# A minibinder against ribosome-binding factor A

The target is ribosome-binding factor A from Eubacteriales.

Target sequence: MSYQRAERIAEEIKRELSDILRSHVRDPRITEMVSVVKVEVSKDLRHAKIYVSVLGDKEEKQKTMEGLDRATGFIRKELGQRLGLRYVPEIRFILDESIEYSIHIAQKIEELKKKEQDENQ

Starting binder sequence: QSVAAILVMGYAERLLTNAETLEIKLFYIRKLIRFLKRKIREDPGDEDLKANLRYFKQLFRETKRAIAAQ

Co-folded model of the target and the binder:
């Protein structure tokens, strides 16, 4: 079933890609603070979206995403070798900012709590 | 309270939860310590970053001991 196979391939890509990124630490455009959040593989197994989290300011995030994009050919080749796949999905890196979003929401809730306290005084 | 300090902790949780071995965990703790030292040099008044650094230095020692106990 193509859904189960795509899910299994996504899990394998996530594991192997995390190791590839650790071994690629010497690229100055890719910071050492990159983690793979999730991988989504299309049902036809031809495309993979790689969601990554980057710790850094806006400029550091941008440089990291540029470095990942430039390294796509190398990474795809390494994945093919490690996974033994005849047809390696075409990969695309997507910046995941869910940690930043969660922190923003938590801060907004805290601001509202302080505003309610001040108004009740 | 520092946004930078909260981001480091959120990122570290995700990164270290995904570490498959203690050696990989130690690798990332070392990188987190290096990142924090750089950020503290950029903002020496941020006491939350310094607290983060103390926490990860302790975690580094604990992880080293766990590796040695294998």
């Amino acid at each position: 079933m193509s859904y189960q196979r795509a899910e299994r391939i996504a899990e394998e890509i996530k594991r192997e890609l995390s190791d590839i990124l650790r071994s690629h630490v010497r690229d100055p455009r890719i910071t050492e603070m990159v983690s793979v959040v999730k991988v989504e593989v299309s049902k036809d197994l031809r495309h993979a979206k790689i969601y990554v989290s980057v710790l850094g300011d806006k400029e550091e995030k941008q440089k990291t995403m540029e470095g990942l994009d430039r390294a796509t050919g190398f990474i795809r080749k390494e994945l093919g070798q490690r996974l033994g796949l005849r047809y390696v999905p075409e990969i695309r890196f997507i910046l995941d900012e869910s940690i930043e979003y969660s922190i923003h929401i938590a801060q907004k809730i805290e601001e509202l709590k302080k505003k309610e306290q001040d108004e009740n005084q | 309270q520092s946004v930078a300090a909260i981001l480091v902790m959120g990122y570290a949780e995700r990164l270290l939860t995904n570490a498959e071995t203690l050696e990989i965990k130690l690798f990332y703790i070392r990188k987190l310590i290096r990142f924090l030292k750089r950020k503290i040099r950029e903002d020496p008044g941020d006491e939350d970053l310094k607290a983060n650094l103390r926490y990860f230095k302790q975690l580094f020692r604990e992880t080293k001991r766990a590796i040695a106990a294998q």

Every structure and binding effect described here is predicted by computation rather than measured.

## The second helix and its neighbours

Step 1. What's the binding verdict on V3G+K31W?

Prediction: Unfavorable, with weaker binding expected. Binder Val3 originally grazes target Gln107, and binder Lys31 rests against target Glu32. The variant cannot be placed reliably on the target, so contacts cannot explain the loss. The starting design remains the incumbent, the best design so far.

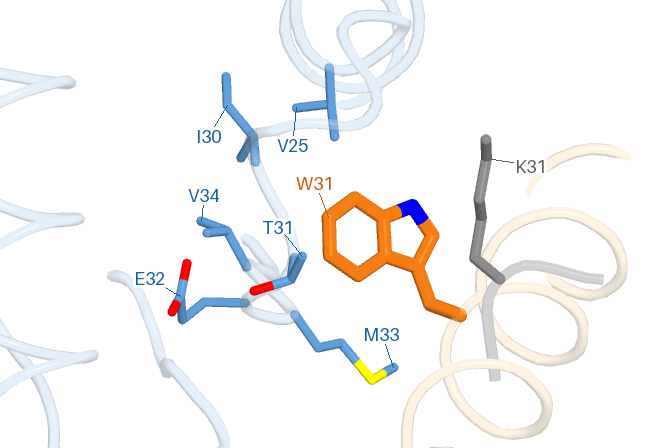
K31W, with the old side chain gray, the new one orange, and target residues including Glu32 and Met33 blue. The close-ups each come from a single predicted structure, whose polar contacts are dashed; the text follows the consensus of the predictions, so the two can differ.

Step 2. Would one anticipate the Y28E variant binding less well than the incumbent?

Prediction: No, far better binding is anticipated. Binder Tyr28 lies against target Arg22, whereas glutamate forms a salt bridge with it. Pairing opposite charges probably explains the gain. This variant becomes the incumbent.

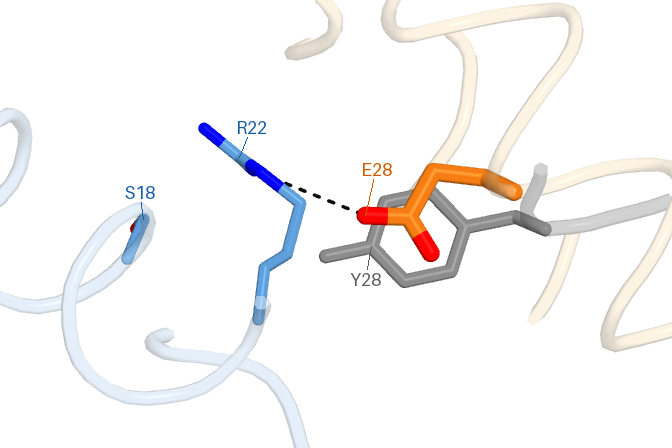
Y28E beside target Ser18 and Arg22.

Step 3. Does L15A+F27I do anything to binding at all?

Prediction: Yes, it strengthens modelled binding. Binder position 15 still grazes target Ser35, and position 27 still meets target Arg22. Binder Asn18 gains a hydrogen bond to the backbone of target Val36, while binder Tyr11 and Lys31 trade hydrogen bonds for packing. The smaller alanine may let the helix settle differently, but neither replacement is tested alone. Both carry forward.

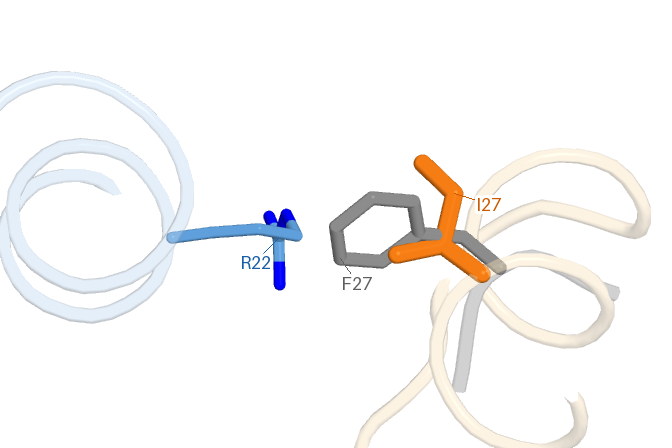
F27I beside target Arg22.

## Side chains facing the target's helices and strands

Step 4. What's the verdict on L7G+A15L?

Prediction: Unfavorable, with far weaker binding expected. Binder Leu7 nestles against target Glu100 and Ile103, while glycine, lacking a side chain, hardly reaches that surface. Leucine's return at binder position 15 coincides with binder Asn18 losing its hydrogen bonds to target Lys14 and Val36. Either replacement could be responsible, and neither is kept.

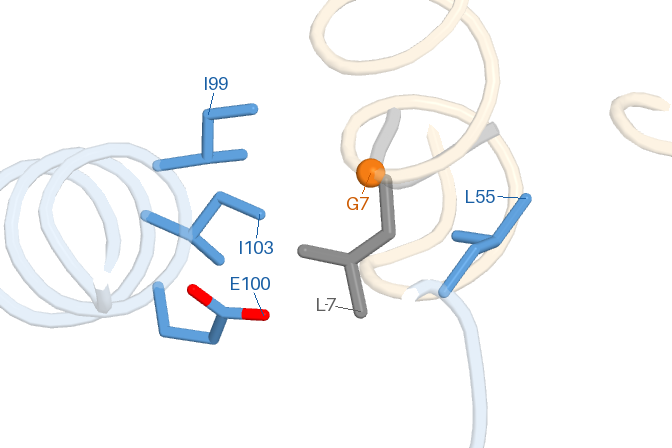
L7G with target Leu55, Ile99, Glu100 and Ile103.

Step 5. Would one expect I24A to bind less well than the incumbent?

Prediction: No, comparable binding is expected. Alanine contacts target Arg22 as binder Ile24 does, suggesting that bulk is unnecessary here. The incumbent stays.

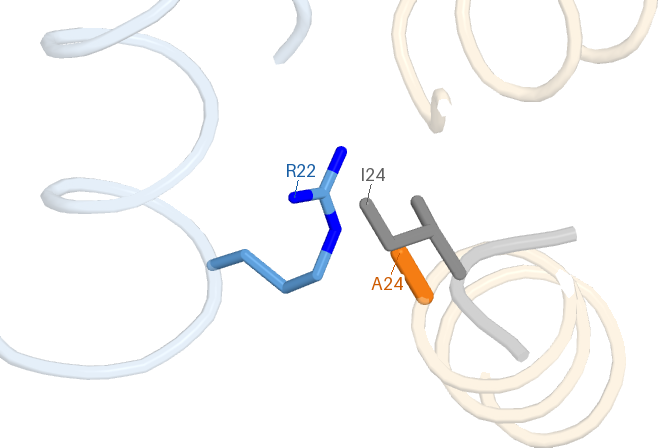
I24A beside target Arg22.

Step 6. Does I6Q+R14L affect binding at all?

Prediction: Yes, computed binding strengthens. Binder position 6 keeps its contact with target Ile103. Binder Arg14 touches target Val37 and Ile99, with a salt bridge to Asp96 and a hydrogen bond to Ser98; leucine instead lies against target Ser35 and Val37. Binder Tyr11 also gains hydrogen bonds to target Ser35 and the Met33 backbone. A compact nonpolar side chain may suit this strand better, though the two replacements cannot be separated. Both join the incumbent.

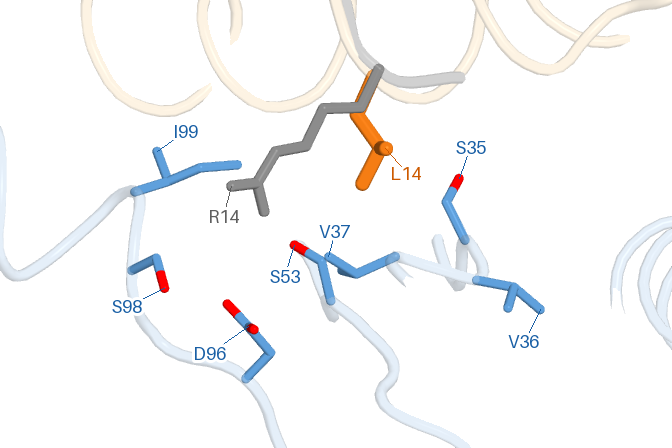
R14L with target Ser35, Val37, Asp96, Ser98 and Ile99.

Step 7. What's the binding verdict on L7I?

Prediction: Indifferent, with no real change expected. Isoleucine covers target Glu100 and Ile103 as binder Leu7 does, so similar size and hydrophobicity seem sufficient. Leucine stays.

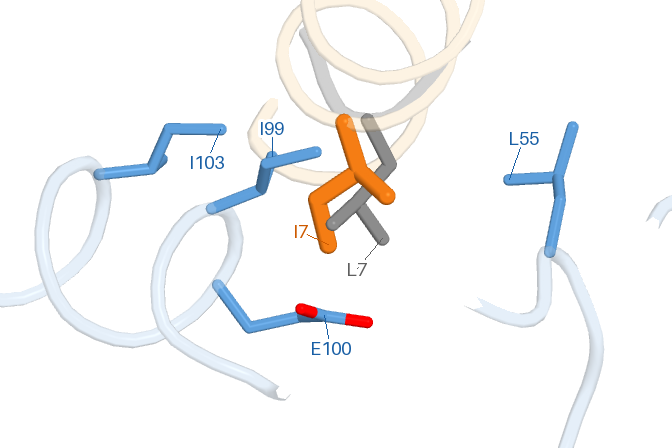
L7I with target Leu55, Ile99, Glu100 and Ile103.

## The binder's connecting loop

Step 8. Would one anticipate weaker binding with E20Y?

Prediction: No, comparable binding is anticipated. Binder Glu20 leans on target Arg15. Tyrosine preserves that contact and adds a hydrogen bond to target Asp19, perhaps gaining little because water competes for such bonds. The incumbent is unchanged.

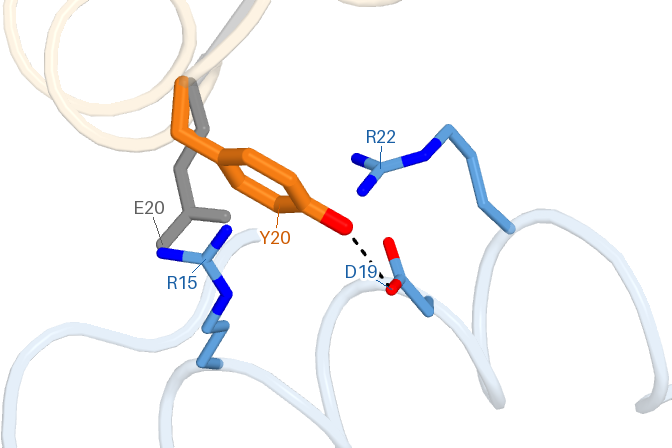
E20Y with target Arg15, Asp19 and Arg22.

## Around target Met33 and Leu55

Step 9. Does Y11P do anything to binding?

Prediction: Yes, it greatly weakens modelled binding. Tyr11, in the binder's first helix, sits against target Met33, Val34, Ser35 and Leu55, hydrogen-bonding to the first three. The variant has no dependable bound structure. Proline removes the ring and probably distorts the helix, and it is dropped.

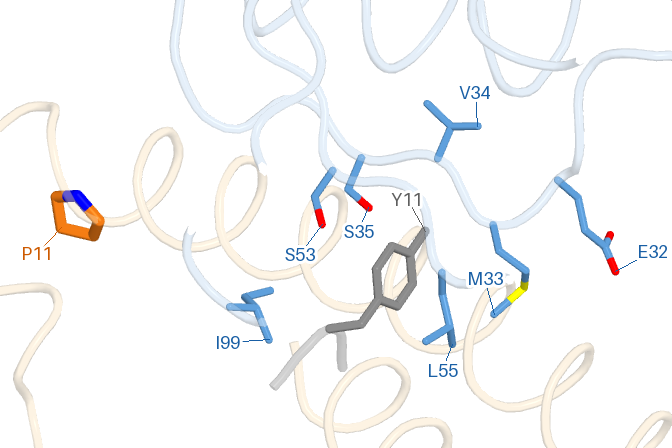
Y11P laid onto the earlier design's pose, with target Met33, Val34, Ser35 and Leu55.

Step 10. What's the verdict on A15E+F35L?

Prediction: Unfavorable, with far weaker binding expected. Binder Ala15 grazes target Ser35, and Phe35, in the binder's second helix, covers target Met33 and Leu55. Glutamate might crowd the strand with a charge, and leucine might cover less surface, but without a reliable placement both ideas are conjecture. Neither replacement is kept.

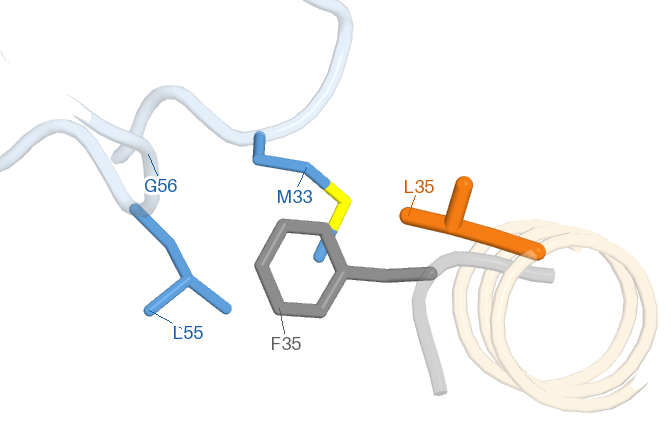
F35L laid onto the earlier design's pose, with target Met33, Leu55 and Gly56.

Step 11. Would one expect Y11F to bind less well than the incumbent?

Prediction: No, similar binding is expected. Phenylalanine loses binder Tyr11's hydrogen bonds but retains its packing partners and adds target Ser53 and Val54. The ring appears to matter more than the hydroxyl. Tyrosine stays.

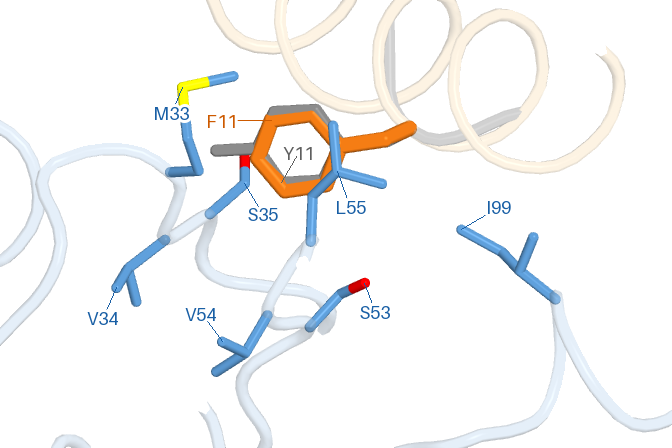
Y11F with target Met33, Val34, Ser35, Ser53, Val54 and Leu55.

Step 12. Does F35L+R38W change binding at all?

Prediction: Yes, computed binding weakens greatly. At binder position 35, leucine keeps target Met33 but loses Leu55. Binder Arg38's salt bridge to target Glu60 disappears, and tryptophan only brushes target Arg29. Lost packing and lost charge pairing may both contribute. The incumbent stands.

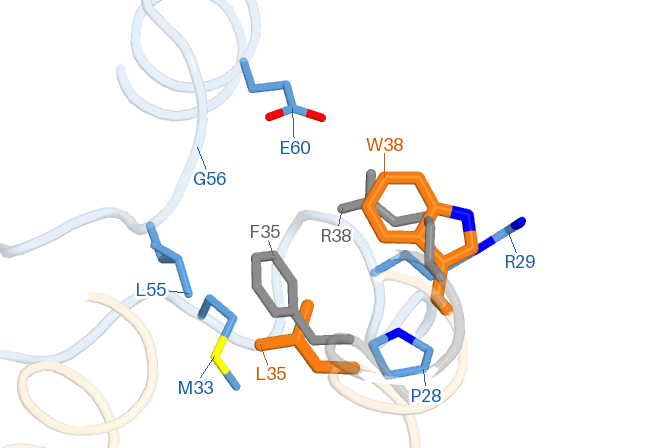
F35L+R38W with target Arg29, Met33, Leu55 and Glu60.

Step 13. What's the binding verdict on V8A+K39G?

Prediction: Indifferent, with no real change expected. Binder position 8 just skims target Leu55 as either valine or alanine. Binder Lys39 has no lasting target contact in the incumbent, nor does its replacement, so there seems little to lose. Neither carries forward.

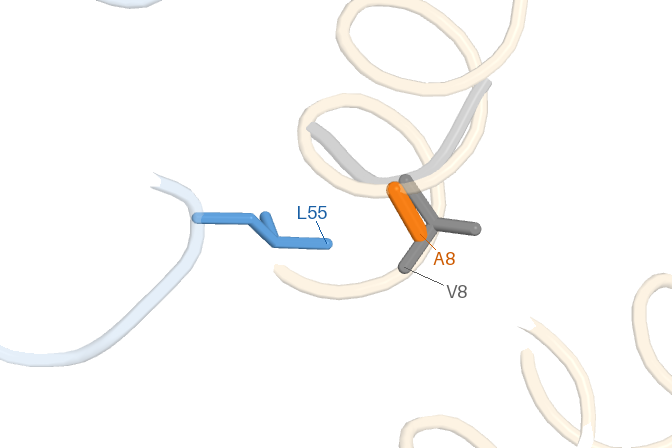
V8A beside target Leu55.

Step 14. Would one anticipate L7T+K31Y binding less well than the incumbent?

Prediction: Yes, weaker binding is anticipated. The smaller, polar threonine only brushes target Glu100 and Ile103, which binder Leu7 covers. At binder position 31, tyrosine removes a positive charge near target Arg22 and contacts it and Glu32, but loses Met33. Thinner packing at position 7 would fit step 4, although neither step isolates it. The pair is dropped.

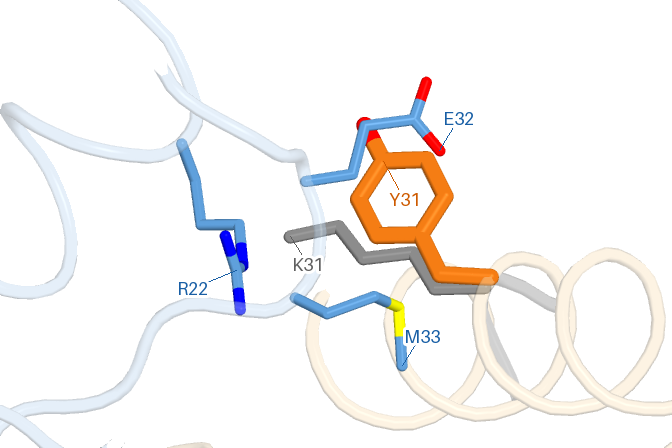
K31Y with target Arg22, Glu32 and Met33.

Step 15. Does Y11L+R34K do anything to binding?

Prediction: Yes, it greatly weakens modelled binding. Binder Leu11 reaches only target Ser53 and Leu55, giving up tyrosine's hold on Met33 through Ser35. Binder Arg34 forms a salt bridge with target Glu32, but lysine makes no steady contact despite sharing its charge. Both losses may count, and the incumbent stays.

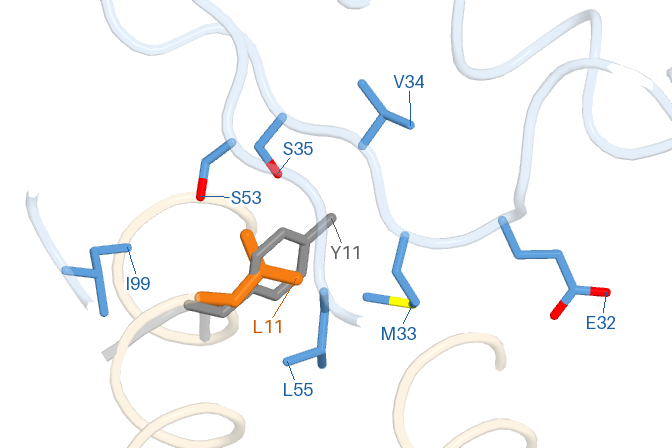
Y11L with target Glu32, Met33, Ser35, Ser53 and Leu55.

Step 16. What's the verdict on Y11L+I27P?

Prediction: Unfavorable, with far weaker binding expected. Binder Leu11 again misses target Met33 through Ser35, this time touching Leu55 and Ile99. Proline loses binder Ile27's contact with target Arg22 and may disrupt the second helix. Leucine looks a poor substitute for the ring, though it is never tested alone. Neither replacement is kept.

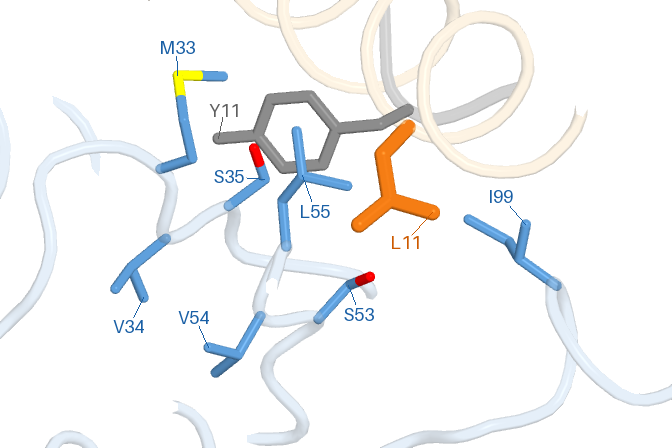
Y11L with target Met33, Val34, Ser35, Leu55 and Ile99.

## The interface as a whole

The best design overall is the incumbent from step 6. It carries I6Q+R14L+L15A+F27I+Y28E and is predicted to bind far better than the start, with a confidently modelled interface.

Final binder sequence: QSVAAQLVMGYAELALTNAETLEIKLIEIRKLIRFLKRKIREDPGDEDLKANLRYFKQLFRETKRAIAAQ

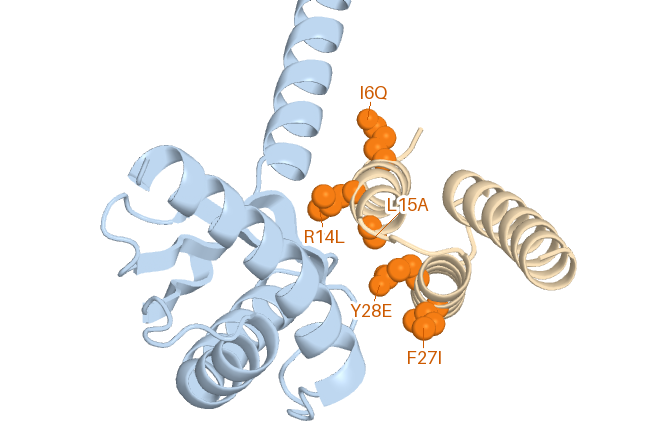
The final complex, with the target pale blue, the binder pale orange, and side chains that differ from the start as orange spheres.

The predictions favor glutamate at binder position 28, opposite target Arg22, and an aromatic ring, tyrosine or phenylalanine, at position 11, against target Met33 through Ser35 and Leu55. Leucine and isoleucine serve about equally at binder position 7, against target Glu100 and Ile103.

On the less direct evidence of paired replacements, they also favor binder Phe35 across target Met33 and Leu55, binder Arg34 and Arg38 opposite target Glu32 and Glu60, and binder Leu14 and Ala15 beside the target strand. Binder positions 8, 20, 24 and 39 tolerate the replacements tried.

The predictions argue against proline in the contacting helices, small side chains at position 7, leucine in place of the rings at 11 and 35, and, more tentatively, a bulky aromatic at 31.